# Mutating a minibinder against UreF

The target was the urease accessory protein UreF from an unclassified Minwuia.

Target sequence: MTDASELLGAMQFADGLFPAGGFATSNGLEQLSGGRRIPASQLDTFFAREIEGRFGPFERVIAVLAHRAVADPTSLIQLDARVERMTWASAQREASAQAGRGILTAAVKLGLPGAAETMARVRAGRLRPHQPVALGAVLAMAGISEQTAQLVAGHRFLAGLANAAIRLGLTGAIGAQQAVTRHRDDLACWAGKTVPGDALPTSFSPFADIAMMRHRRSDTRLFAT

Starting binder sequence: SYLDKIKKKLIKKVKKLAKKKGDDNEEILKDAIQVIKILIELLKEDLDEMDEIDKEYYEKYKDKVQKNPKLHFYYKIILAFLETNVLGQ

Computed backbone of the complex, before any changes:
């Protein structure tokens, strides 16, 4: 049961106008598409793979653990350091940290409880924070329940993919809304799953991971012949 | 077959690391080798043919990686190796 204040807060933090900071990213979609239109079914498959391989088991789990750790700076710092080690590419690490700092900065400017103290730890070099860590912590500071925080994180993830597809010319606004609609139940399903206290976040998105590698190093073609 | 050479090097590296970490369990090593094969296939394939790769292979190893933090660790090491040695500077 979600009261109106919590729902409006969730809508605020899920909204595209909420500052995210950092690089615009397509999660490798630009490289995968080759800058050309791809069939709608391939785009849909990419979204499904990212939800199942990255959002659900990795970003969602981190956001939940951060949400639980918001009042425990040692646990939050340890979680952030773990995410740093799990983010294999240096450009991906920096993009995540820039986005996380943007989220936390917005929380400080909104006056959310605990945000200024967390920012002080960032300035002291004790915490980046990575995007899912910052998001989970900020949603807890805002009084958003753990269940609703997972839905906010899921919507931001899927909307980000959809917006990248629009920017790349792979779909229009209606096509993007149709894709969001088709995948919304999967996000709800993930949000209904229990995250154990000792959960270790994992990801397996090989298509996107390879594409993101290639995008950053686009002059390294392996099959020129 | 540059990619075939890289695949062999990467399998040797994973075997060495598994031995050093005490992960000499044949099952975890077999799974890590299959993850290498998936990634090498993706490096060889046109993205328009993703559905050919996606079948039982992707679903099986997605599930295994999600349930096994040690396998996830090997996945990340494999990605780092590929970035440096195949796609890198």

All structures and changes in binding were predicted by computation, and none was confirmed by measurement.

## Across the binding face

Round 1 changed the binder's Y to Q at position 58, L to I at position 87 and Q to R at position 89. Carrying these mutations, the binder was greatly impaired in predicted binding, and the starting design remained the parent sequence. Y58 had rested against target R49, F204 and P206, and L87 against target M213 and R214. The variant could not be placed reliably, perhaps because it lacked the aromatic ring.

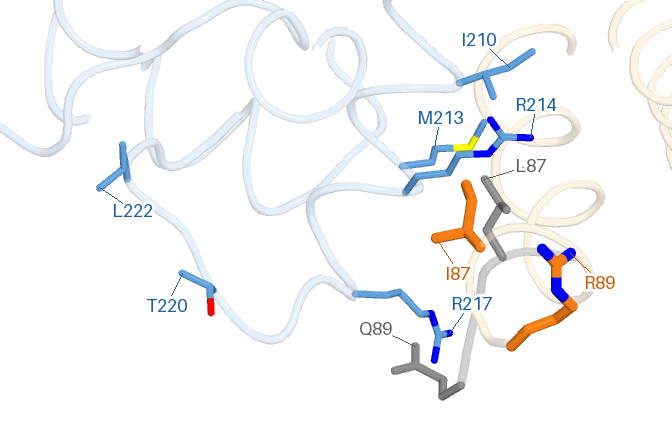
L to I at position 87 and Q to R at position 89 near target M213 and R217, with old side chains gray, new ones orange and target residues blue. The close-ups each come from a single predicted structure, whose polar contacts are dashed; a bond that most other predictions lack is treated as absent in the text.

Round 2 changed L to E at position 43, L to N at position 47 and H to T at position 72. Following these mutations, the modelled complex was about equally stable, so they were set aside. E43 and N47 traded nonpolar contacts with target I210 and L32 for a salt bridge and a hydrogen bond to target R214, while T72 lost the hydrogen bond to target S203. Gains and losses may have cancelled.

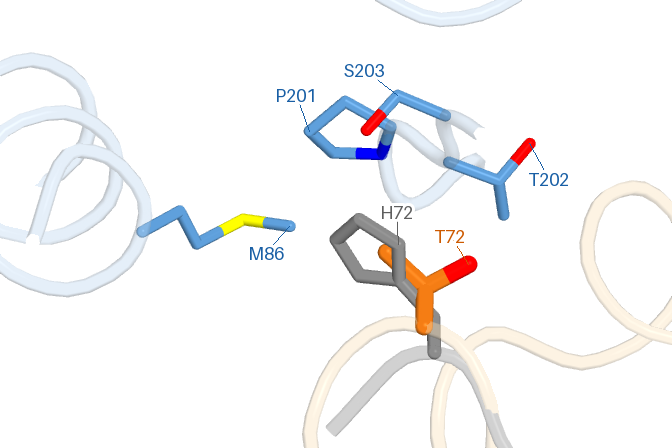
H to T at position 72 near target T202 and S203.

Round 3 changed I to L at position 38, L to P at position 47 and L to N at position 87. This set seemed to help predicted binding and gave the new parent sequence. The contacts did not explain why: L38 still only grazed the target, P47 drew back from target L32, and N87 gave up packing against target M213 and R214.

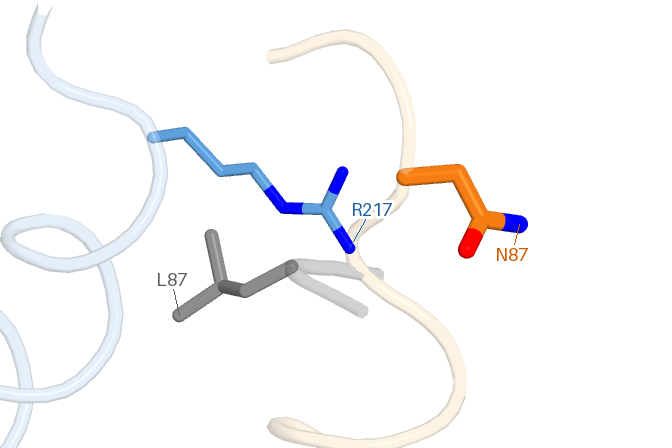
L to N at position 87 near target R217, with the old binder superimposed on the new pose.

## Helix 5 and its neighbours

Round 4 changed H to P at position 72, Y to R at position 75 and L to M at position 79. Their effect was to reduce predicted binding sharply, and the parent sequence was kept. H72 and Y75 had hydrogen-bonded to target S203 and D209, respectively, and L79 had lain against target W88. No dependable pose emerged. Proline may have distorted the binder's helix 5, and arginine may have replaced tyrosine poorly against target F204.

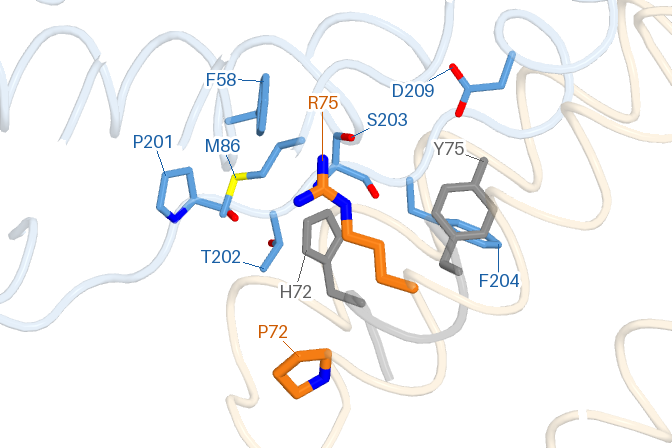
Y to R at position 75 and H to P at position 72, overlaid on the earlier pose near target S203, F204 and D209.

Round 5 changed L to Y at position 38, L to K at position 43 and L to S at position 82. Computed affinity decreased greatly, and the variant was dropped. Y38 packed against target F204 and P206, and K43 and S82 met target F223, but position 43 lost its hold on target I210 and R214. Since glutamate had been tolerated there, a positive charge near that arginine was one possible cause.

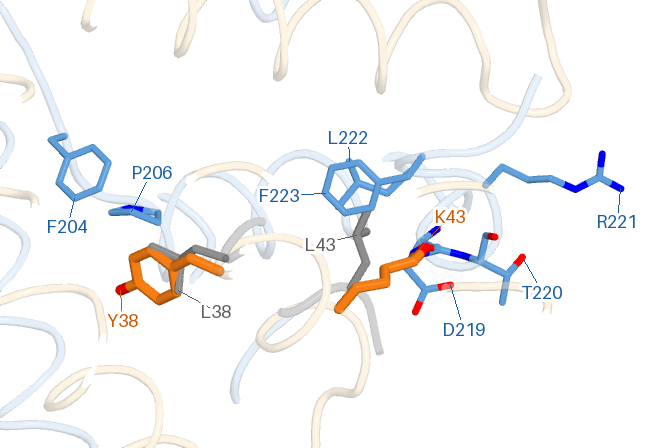
L to K at position 43 and L to Y at position 38, with target F204, P206 and F223.

Round 6 changed D to L at position 51, L to A at position 82 and N to P at position 87, which tended to worsen predicted binding. None was retained. L51 gained packing against target Q42, R49 and F207, yet alanine offered target M213 less surface than leucine, and proline may have strained the helix end.

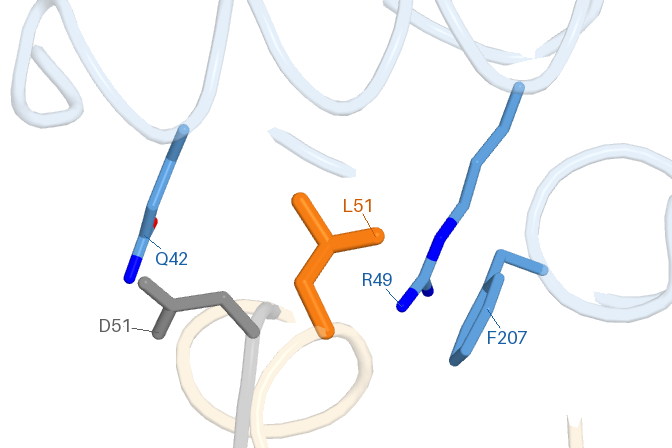
D to L at position 51 near target Q42, R49 and F207.

Round 7 changed L to K at position 42, I to L at position 53 and L to Y at position 79. With these, the binder was essentially unchanged in predicted binding, and the parent sequence stood. K42 lost target P206 and F207, whereas L53 reached target R49 and P206, and Y79 added target A89 and M213. The new contacts plausibly offset the lost ones.

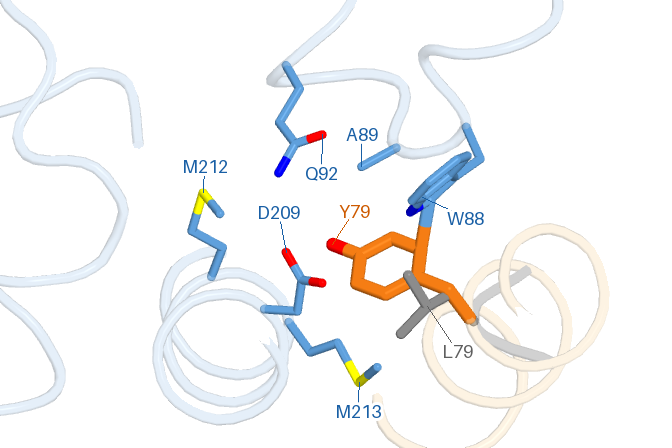
L to Y at position 79 near target W88, A89, D209 and M213.

## Around target F204 and W88

Round 8 changed Y to D at position 58, Y to I at position 75 and L to R at position 79. Afterwards the complex was predicted to be far less stable, and the mutations were discarded. Both tyrosines had packed against target F204, and L79 against target W88. No reliable pose was found, but replacing rings and putting charges on a largely nonpolar surface were likely costs.

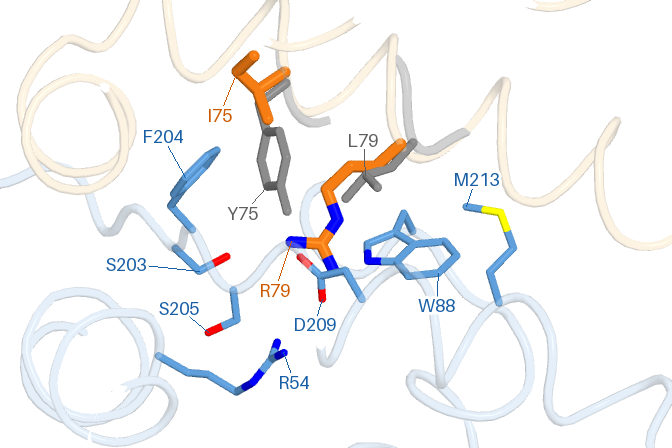
L to R at position 79 and Y to I at position 75, overlaid on the earlier pose near target W88, F204 and D209.

Round 9 changed Q to I at position 66, H to S at position 72 and K to Q at position 76. Together they appeared to help modelled binding and entered the parent sequence. I66 stayed against target P57, losing a hydrogen bond to target E52 but forming one through its backbone to target T202. S72 and Q76 preserved hydrogen bonds to target S203, while binder Q76 and F73 gained packing against target M86. Smaller side chains may have let helix 5 settle closer.

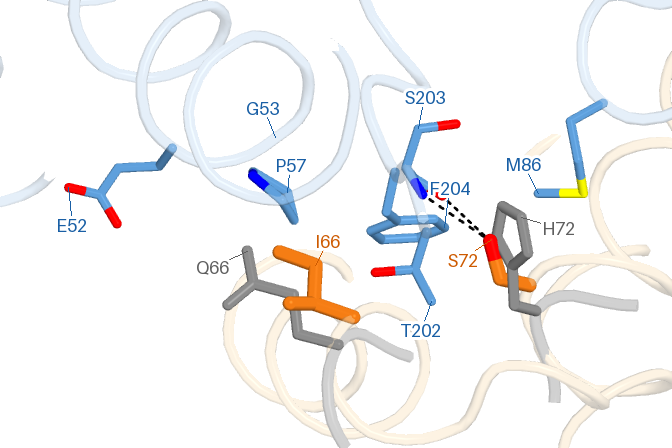
Q to I at position 66 and H to S at position 72 near target P57, T202 and S203.

Round 10 changed L to I at position 39, Y to F at position 58 and A to S at position 80. The variant did essentially nothing to predicted binding and was not adopted. I39 lost target I210, and S80 only brushed target W88. F58 lost target R49 but kept target F204, P206 and F207, suggesting that the ring mattered more than its hydroxyl.

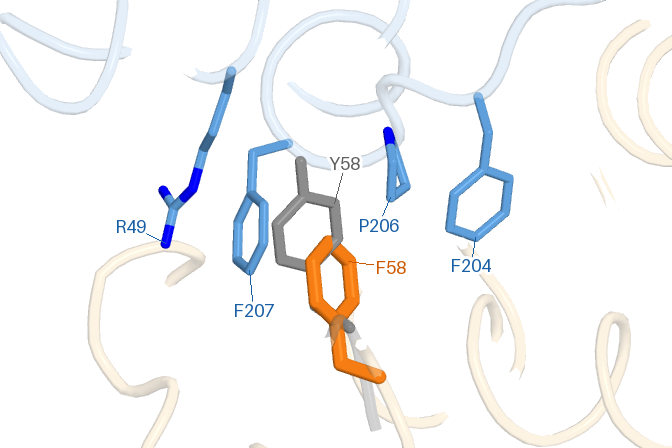
Y to F at position 58 near target R49, F204, P206 and F207.

Round 11 changed Y to V at position 58, Q to L at position 76 and A to F at position 80. Predicted affinity fell steeply relative to the parent sequence, which was retained. The variant's placement was uncertain. Valine was probably too short to replace the ring, leucine could not supply glutamine's hydrogen bond to target S203, and phenylalanine may have crowded target W88.

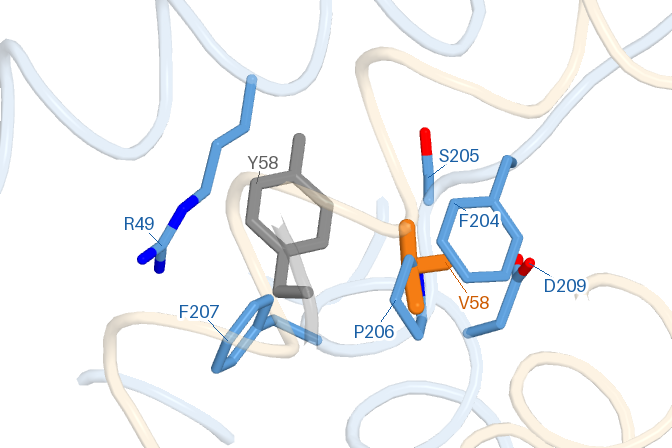
Y to V at position 58, overlaid on the earlier pose near target F204, P206 and F207.

Round 12 changed E to K at position 45, A to M at position 80 and E to N at position 83, which tended to improve computed binding. All three joined the parent sequence. Salt bridges to target R214 and R216 disappeared, although the K45 backbone hydrogen-bonded to the former. M80 and N83 both gained packing against target W88, so covering its broad indole ring may have outweighed the lost charge pairs.

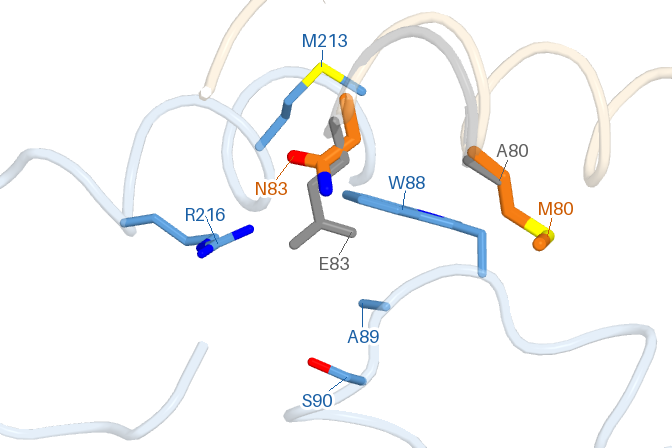
E to N at position 83 and A to M at position 80 near target W88, M213 and R216.

Round 13 changed S to P at position 72, Y to N at position 75 and M to L at position 80. So altered, the binder was severely impaired in predicted binding and was not carried forward. No trustworthy pose resulted. Proline lacked the serine hydroxyl for bonding to target S203, and asparagine probably could not span target F204 and D209 as tyrosine had.

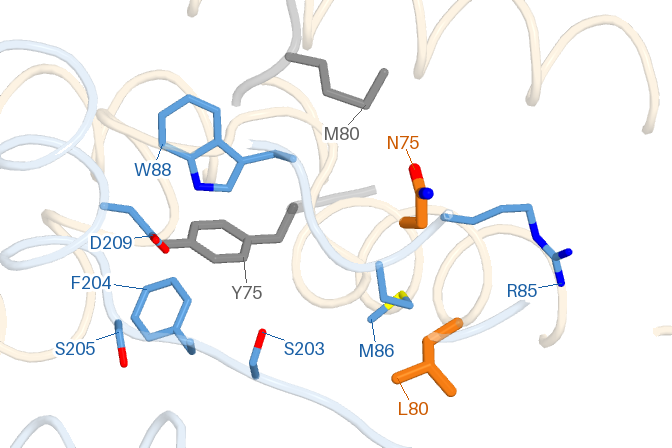
Y to N at position 75 and M to L at position 80, overlaid on the earlier pose near target W88, F204 and D209.

## The target's T202 loop and the interface rim

Round 14 changed L to Y at position 38, I to V at position 66 and S to M at position 72. The resulting complex was modelled as less stable, so the parent sequence stayed. Y38 added packing against target P206, and V66 against target S203. M72, however, lost serine's hydrogen bond to the target S203 backbone, which extra packing may not have repaid.

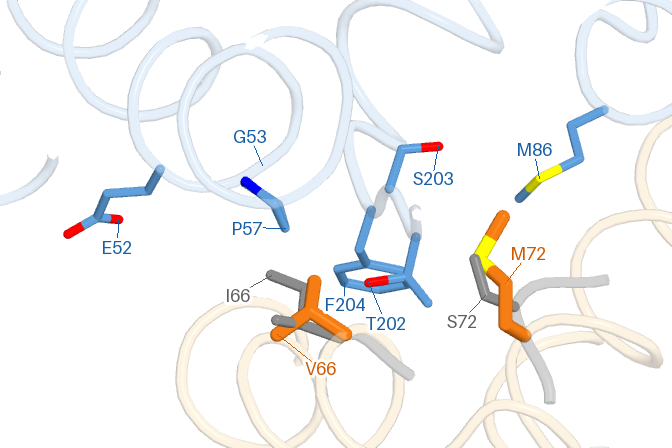
I to V at position 66 and S to M at position 72 near target P57, T202 and S203.

Round 15 changed M to R at position 50, V to I at position 65 and S to Y at position 72. These seemed to hurt predicted binding badly and were rejected. M50 had nestled among target L32, F207 and I210, whereas R50 merely skimmed the first, suggesting that charge suited this hydrophobic patch poorly. I65 kept target F204, and Y72 hydrogen-bonded to target S203, though its bulk may have displaced binder F73 from target M86.

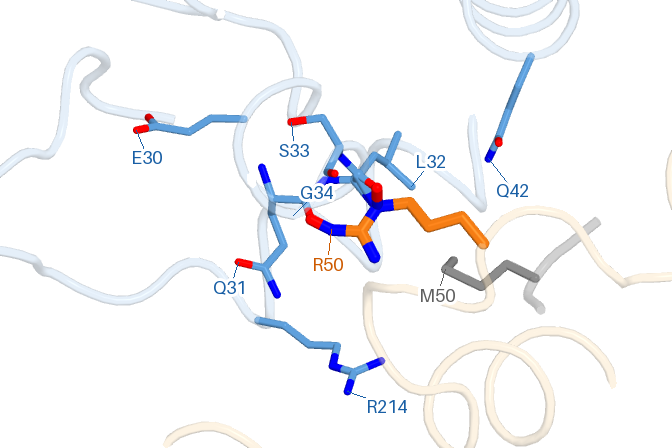
M to R at position 50 near target Q31, L32 and R214.

Round 16 changed K to R at position 45, D to E at position 46 and M to Q at position 80. They made essentially no difference to predicted binding and were left out. R45 kept the backbone hydrogen bond to target R214, E46 remained peripheral, and Q80 still lay against target W88. Similar side-chain lengths apparently preserved the fit.

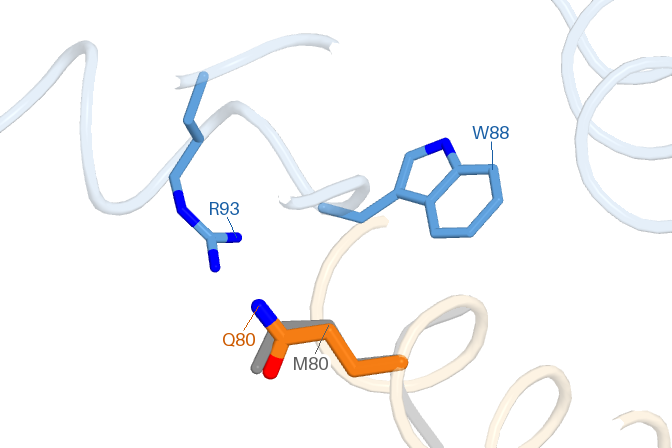
M to Q at position 80 near target W88 and R93.

## The whole interface

The best design combined the mutations of rounds 3, 9 and 12 and was predicted to bind far better than the starting binder.

Final binder sequence: SYLDKIKKKLIKKVKKLAKKKGDDNEEILKDAIQVIKLLIELLKKDPDEMDEIDKEYYEKYKDKVIKNPKLSFYYQIILMFLNTNVNGQ

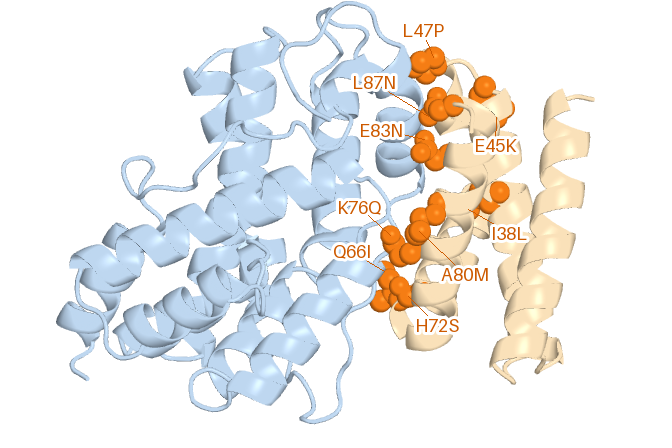
The final complex, with the target pale blue, the binder pale orange and side chains that differ from the start as orange spheres.

Because mutations came in threes, each position's role remained an inference. The predictions favored aromatic rings at binder positions 58 and 75 against target F204: tyrosine or phenylalanine at 58, and at 75 a tyrosine that also hydrogen-bonded to target D209. Nonpolar binder residues 39, 42, 43 and 50 covered target P206, F207 and I210, although lysine at 42 and glutamate at 43 were tolerated.

The favored binder also set isoleucine at 66 against target P57, and polar serine at 72 and glutamine at 76 against target S203. It covered target W88 with leucine at 79, flexible methionine or glutamine at 80 and asparagine at 83. The predictions disfavored combinations that removed either ring at 58 or 75, introduced proline at 72 or 87, put methionine or tyrosine at 72, shortened L82, or placed tyrosine at 38 or a positive charge at 43 or 50.